# A minibinder against the SPOR domain-containing protein of Helicobacter bizzozeronii

Target sequence (possibly one domain of the protein): VPTPIPQNPAPKALSAPSIPKGFYLQVGVFSKTPNPHFLEQIKQYPHQVQEINGQKRYLIGPYANREQADAQIAPITEHIGKPVHVEIK

Starting minibinder, 91 residues: MKYNKENLILLKETEYKGYKIKIYYDKKKKSYVPKGDYDLNGQPQSLIMLIDIYNPKLLKKLKKLPKKEAYKEIEKYFKEFIDDYEEQLNQ

Computed backbone of the complex, before any changes:
Amino acid sequence: VPTPIPQNPAPKALSAPSIPKGFYLQVGVFSKTPNPHFLEQIKQYPHQVQEINGQKRYLIGPYANREQADAQIAPITEHIGKPVHVEIK
Amino acid sequence: MKYNKENLILLKETEYKGYKIKIYYDKKKKSYVPKGDYDLNGQPQSLIMLIDIYNPKLLKKLKKLPKKEAYKEIEKYFKEFIDDYEEQLNQ
């Protein structure tokens, strides 16, 4: 009986997939590893990390609409830092 | 309360550093919504400047101005916001 090969997705390190559409709060862009506190805090949120020009761009989201993202600005500012509101189309 | 897209009035459209800037006024909220459309690595995106959070001093100034004067101030500060954003992305 042939054993089905599990679809084990390859590590995503070699691909640069597009960011899902939605509203995001950009909380940092770093050329070096961010401090451990930042990394611990961002793990508490759904987020994307995008490589741009040798830097890592950290986006919290996606949110379905602008109002949902806006509602998160105050707690994210308190816990992580002041975000930039960005829509990915 | 439902979002109502018909409350937005476009006051100004211009371009700066490849960003298509659109400054809206929301009649229901009585607030300005400046938005800049751009492309980043082939993916369309928009910057949205929340004036009450990003520049509360600008918000106070805008309350004293008619809309035709207010959007000129918003355009000035949004261009500065774009400059800061680009500096962040290129560092």
């Amino acid at each position: 009986v042939p054993t089905p090969i599990p679809q084990n997705p390859a590590p995503k390190a070699l691909s640069a997939p597009s960011i899902p559409k939605g509203f995001y709060l950009q909380v940092g862009v770093f050329s070096k590893t961010p401090n451990p506190h930042f990394l611990e805090q961002i793990k508490q949120y759904p987020h994307q990390v995008q490589e741009i020009n040798g830097q890592k761009r950290y986006l919290i989201g996606p949110y379905a609409n602008r109002e949902q993202a806006d509602a998160q600005i105050a707690p994210i500012t308190e816990h992580i830092g002041k975000p930039v509101h960005v829509e990915i189309k | 309360m439902k979002y109502n897209k018909e409350n937005l009035i476009l006051l100004k459209e211009t371009e700066y550093k490849g960003y298509k800037i659109k400054i809206y006024y929301d009649k229901k909220k009585k607030s300005y919504v400046p938005k800049g459309d751009y492309d980043l690595n082939g993916q369309p995106q928009s910057l949205i400047m929340l004036i009450d959070i990003y520049n509360p001093k600008l918000l106070k100034k805008l309350k004293k101005l008619p809309k035709k004067e207010a959007y000129k101030e918003i355009e000035k500060y949004f261009k500065e916001f774009i400059d800061d954003y680009e500096e962040q992305l290129n560092q």

In the starting design, the binder's fourth strand paired with the target's C-terminal stretch: binder P44, S46 and I48 made backbone hydrogen bonds to target K89, E87 and H85, respectively. The following binder loop lay against a target helix at D70 and I73, while the binder's second helix met target Q26, V29, R57 and V84. Every structure and outcome here was computed, not measured.

## The paired strand and the following loop

The binder mutant Q45W/Q91N scored far below the starting design. Binder Q45 had hydrogen-bonded to target R57 and rested against target I88, and the backbone of binder Q91 had bonded to target Q55. The mutant could not be placed reliably on the target, so its contacts were unknown and neither edit could be singled out.

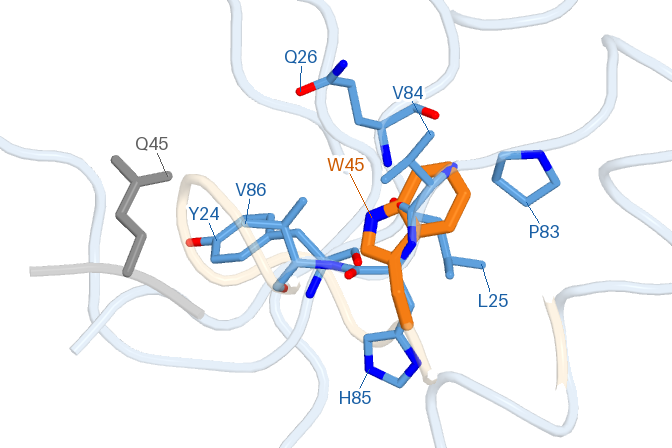
Q45W laid onto the earlier pose, with the old side chain gray, the new one orange and target residues, including Q26, V84 and V86, blue. Only one of the repeated predictions is pictured each time, with dashes for its possible hydrogen bonds; only those that persist from model to model count as bonds in the text.

I48L scored about level with the starting design and was not kept. Like isoleucine, leucine lay against target F23 and H85 and held the backbone bond to H85, suggesting that either aliphatic shape fitted. Changes elsewhere, including loss of the salt bridge from binder K35 to target E87, had little net effect.

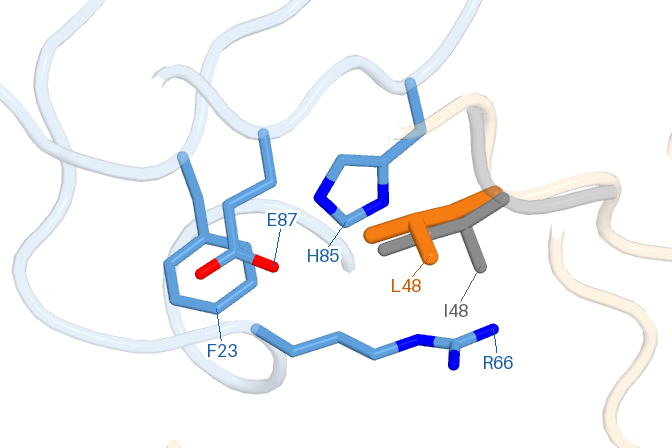
I48L with target F23, R66, H85 and E87.

L47M was predicted to impair binding severely. Leucine had only grazed target V84, H85 and V86, whereas methionine packed against V84. However, binder K35, Q43 and I48 lost contacts with target E87, I19 and F23, respectively. The longer side chain may have gained its contact by unsettling the rest of the strand.

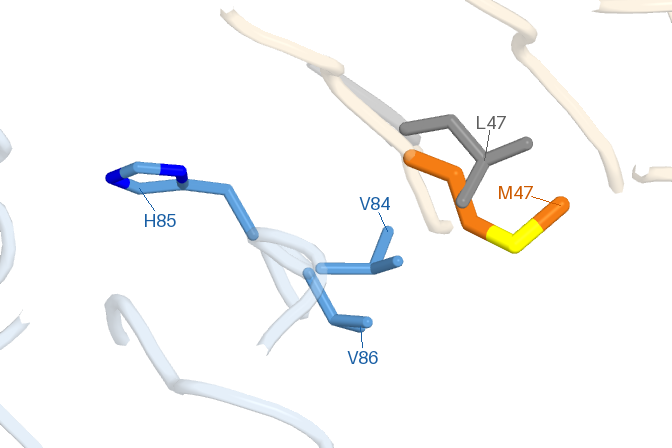
L47M beside target V84, H85 and V86.

Y54F scored above the starting design and became the best design so far. Tyrosine had just brushed target K82; phenylalanine settled against target I73, K82 and P83, although binder I48 lost touch with target F23. Without a hydroxyl needing water or a bonding partner, the ring probably sat more easily on the nonpolar parts of these residues.

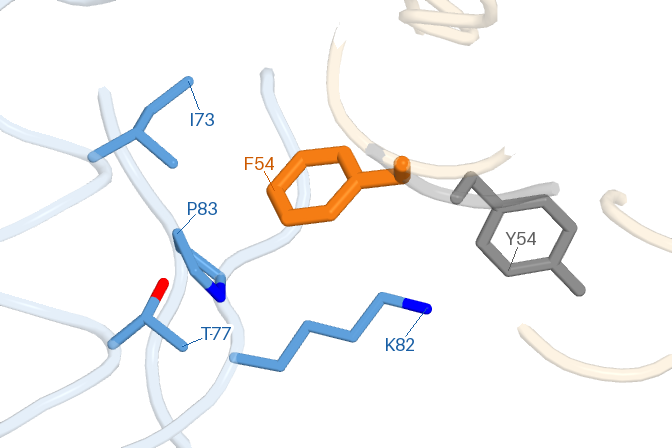
Y54F with target I73, T77, K82 and P83.

Adding S46N to the Y54F design left predicted binding essentially unchanged, and serine stayed. The backbone bond to target E87 persisted, while a hydrogen bond to target K89 gave way to packing on that lysine. Backbone pairing seemed to matter more here than the choice between two small polar side chains.

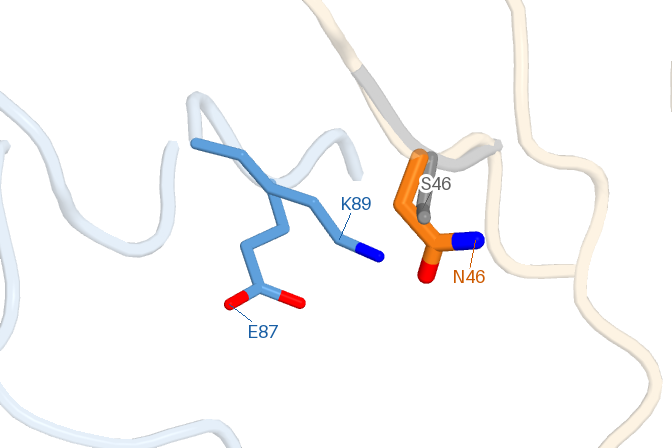
S46N beside target E87 and K89.

## The chain ends

K2R/N90H scored on a par with the best design so far and was set aside. Binder K2 had made marginal contact with target E67, and arginine found no lasting partner. Histidine at binder position 90 skimmed target N53 and Q55, as asparagine had. Neither position apparently had much to lose.

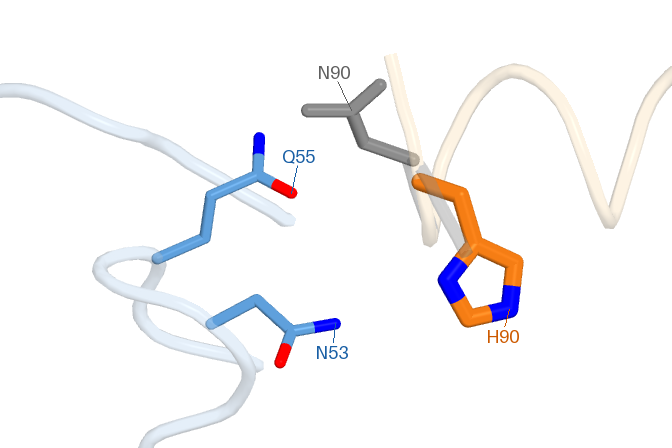
N90H near target N53 and Q55.

## The third and fourth strands and their loops

D37T/I48Y scored far below the best design so far. Binder D37 had formed a salt bridge with target K89, and binder I48 had both packed and paired with target H85. No dependable pose emerged for the mutant. Losing the charge or crowding the strand with a large ring could each have been responsible.

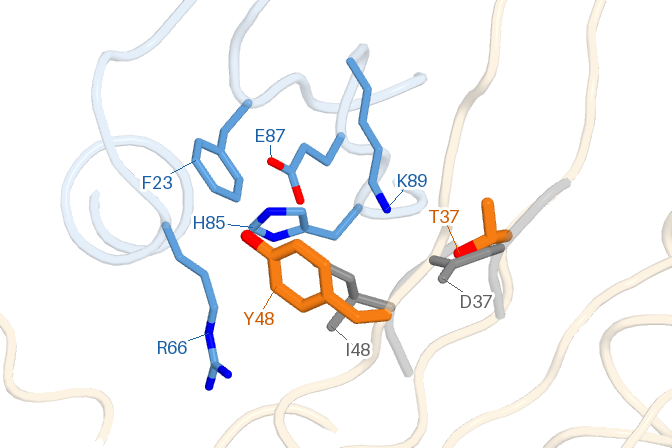
I48Y and D37T laid onto the earlier pose, with target F23, R66, H85, E87 and K89.

K35S/L50P was predicted to improve binding and was carried forward with Y54F. In the Y54F design, binder K35 had been only loosely in touch with target E87, and binder L50 had leaned on target H85. Serine made no stable contact, and proline only grazed target R66 and D70.

Elsewhere, binder D26 gained a salt bridge to target R66, binder I48 gained packing against target F23 and R66, and binder K29 no longer sat near that arginine's like charge. Binder F54 lost its contact with target P83. The benefit was plausibly indirect, through a better fit around target R66, and could not be assigned to either edit alone.

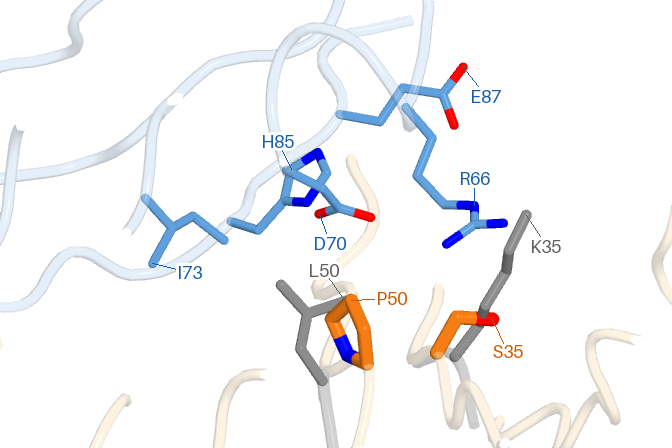
L50P and K35S with target R66, D70, I73, H85 and E87.

N41K scored much the same as the best design so far, now K35S/L50P/Y54F, and was not adopted. Asparagine had lightly touched target P17, Q50, E51 and I52; lysine hydrogen-bonded to target N53. Such a bond from a flexible loop side chain may have offered little over bonding to water.

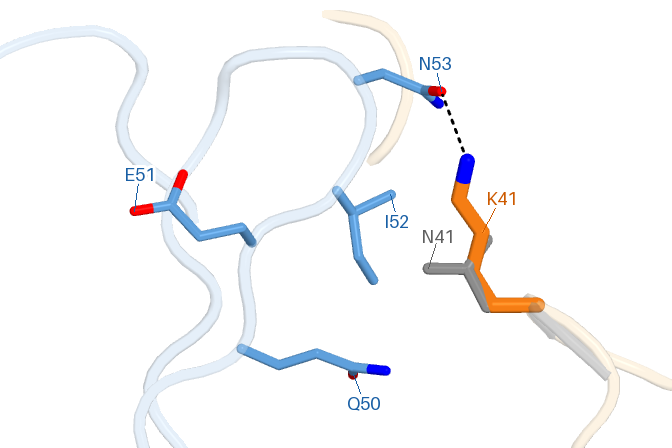
N41K near target Q50, E51, I52 and N53.

## The paired strand and the binder's C-terminal end

Q45W/Q91T scored below the best design so far. Tryptophan packed against target L59, V86 and I88 but gave up glutamine's hydrogen bond to target R57, while binder position 91 remained marginal. Binder Y3 also reached target F23, and the backbone of binder L89 bonded to target Q55. These gains may not have repaid the lost polar bond, though Q91T could also have contributed.

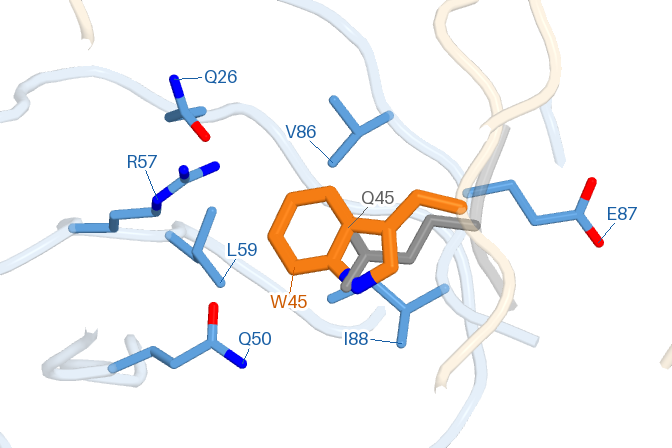
Q45W with target residues including R57, L59, V86 and I88.

A large impairment of binding was predicted for Q45D/I48H. Binder Q45 had engaged target R57 and I88, and binder I48 had nestled among target F23, R66 and H85. The mutant's placement was too uncertain to read contacts from. Aspartate may have been too short to replace glutamine despite a charge complementary to arginine, or histidine too polar to replace isoleucine.

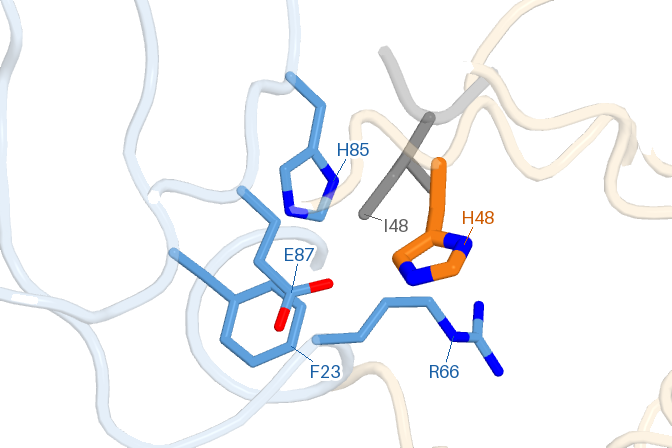
I48H laid onto the earlier pose, with target F23, R66, H85 and E87.

P44K/L89D made no appreciable difference to predicted binding and was dropped. Lysine kept proline's backbone bond to target K89 but not its packing. Binder L89 had scarcely met the target, whereas aspartate hydrogen-bonded to the side chain and backbone of target S31. Binder N90 gained bonds to target V29 and packing against target F30, but binder Q45 lost its bond to target R57. Gains and losses may have cancelled.

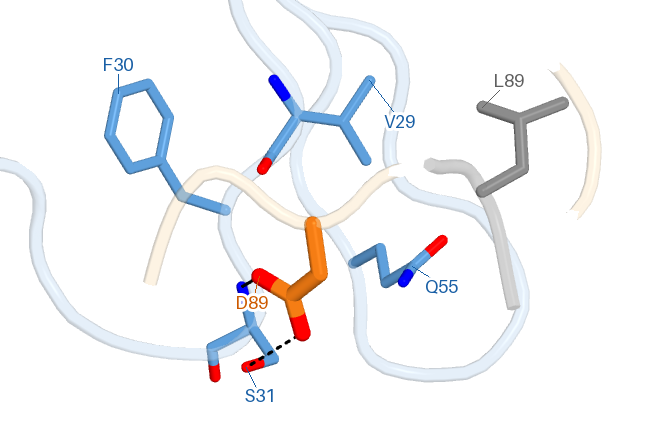
L89D, with the old binder laid onto the new pose, near target V29, F30, S31 and Q55.

Q43E/Q91M scored about even with the best design so far, which stood. Binder Q43 had bonded to the backbone of target I19 and lain against target I88; glutamate only brushed target P17, I19 and Q50. Binder position 91 stayed peripheral. New packing of binder L89 and N90 against target R57 and Q55, respectively, perhaps compensated.

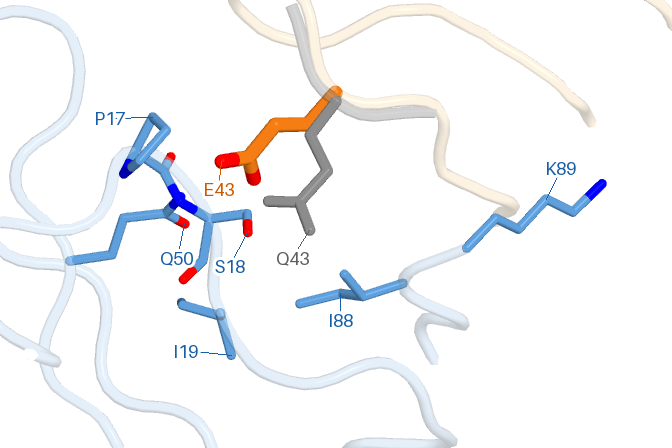
Q43E with target residues including P17, I19, Q50 and I88.

Q45P scored far below the best design so far. Glutamine had contacted target R57 and I88, and this single edit left the binder without a trustworthy pose. Proline has no polar side chain to offer the arginine, and its ring restricts the backbone and removes the amide hydrogen, so it probably distorted the paired strand as well.

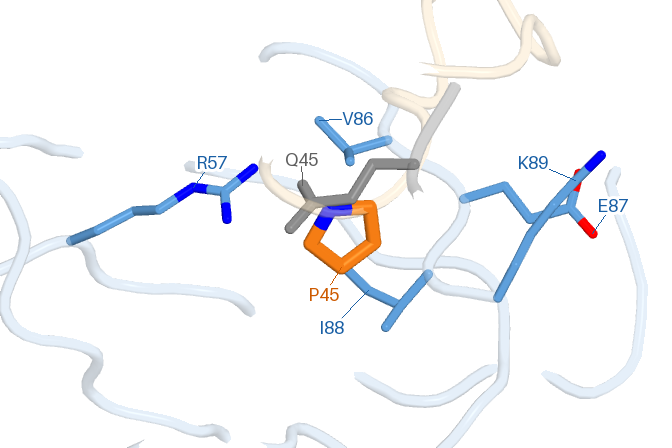
Q45P laid onto the earlier pose, with target R57, V86, E87, I88 and K89.

## The third strand and the second helix

D37N/F81M was predicted to impair binding greatly. Binder D37 by now barely reached target K89, and asparagine formed a hydrogen bond to it. Binder F81 had rested on target V84, but methionine held no steady contact, and the binder shifted on the target. The ring may have helped seat the helix, although its loss was not separated from that of the charge.

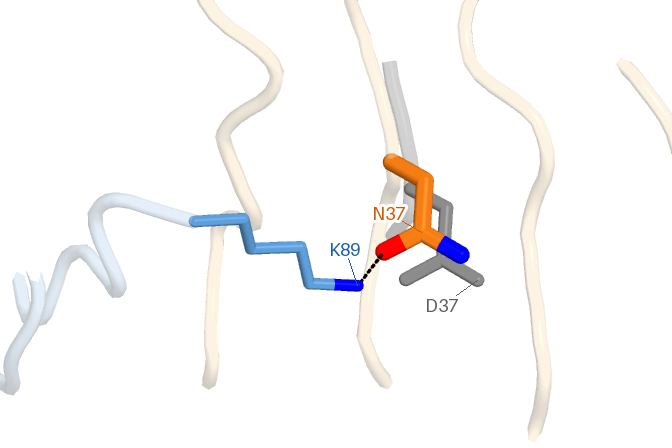
D37N beside target K89.

V33K/L40W scored far below the best design so far. Tryptophan retained leucine's packing against target I52 and extended it to target R57; lysine, like valine, only skimmed target R66. Binder N41 and P50 gained packing against target I52 and D70, respectively, but binder D26 lost its salt bridge to target R66. A positive charge near that arginine, tryptophan's bulk, or both may have outweighed the added packing.

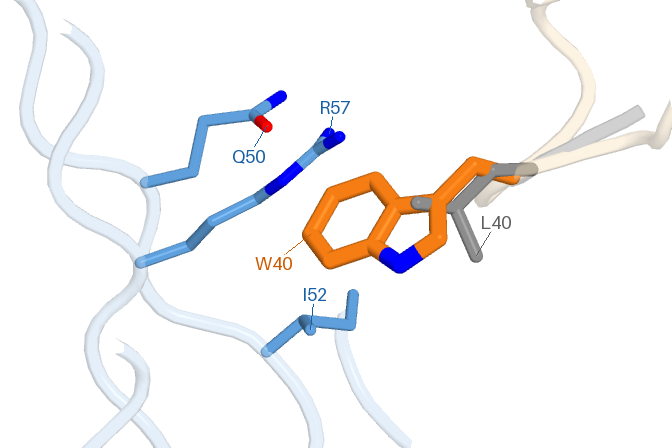
L40W with target Q50, I52 and R57.

## The whole interface

The best design overall was K35S/L50P/Y54F, which scored far above the starting design and had a confidently predicted interface.

Final sequence: MKYNKENLILLKETEYKGYKIKIYYDKKKKSYVPSGDYDLNGQPQSLIMPIDIFNPKLLKKLKKLPKKEAYKEIEKYFKEFIDDYEEQLNQ

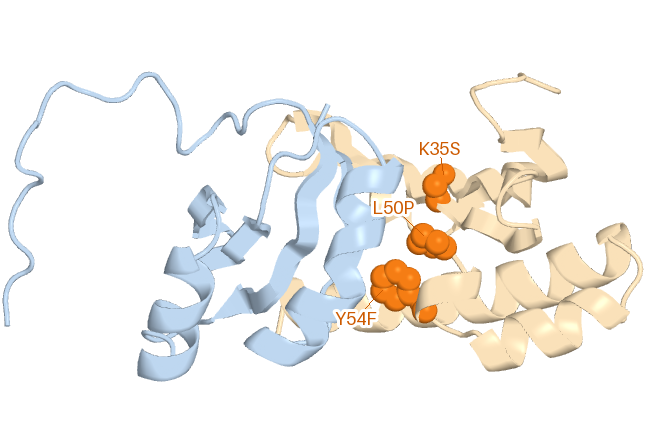
The final complex, with the target pale blue, the binder pale orange and the side chains changed by K35S/L50P/Y54F as orange spheres.

The predictions favored a binder strand paired through positions 44, 46 and 48 with target K89, E87 and H85. Positions 44 and 46 tolerated the other side chains tried. Glutamine did best at 45, reaching target R57 and I88, and a branched aliphatic residue suited 48, against target F23 and H85.

On one flank, they favored phenylalanine over tyrosine at binder position 54, against target I73 and K82, and the binder pair S35 and P50, which came with a salt bridge from binder D26 to target R66. On the other, binder L40 covered target I52, and the aromatic binder residues F81 and Y85 covered target V84, although Y85 was never varied.

The clearest things to avoid in the binder were proline at 45 and methionine at 47. Tryptophan or aspartate at 45, tyrosine or histidine at 48, loss of the acid at 37, methionine at 81, lysine at 33 and tryptophan at 40 were suspect, but were seen only in double mutants. Extra packing alone did not reliably improve predicted binding.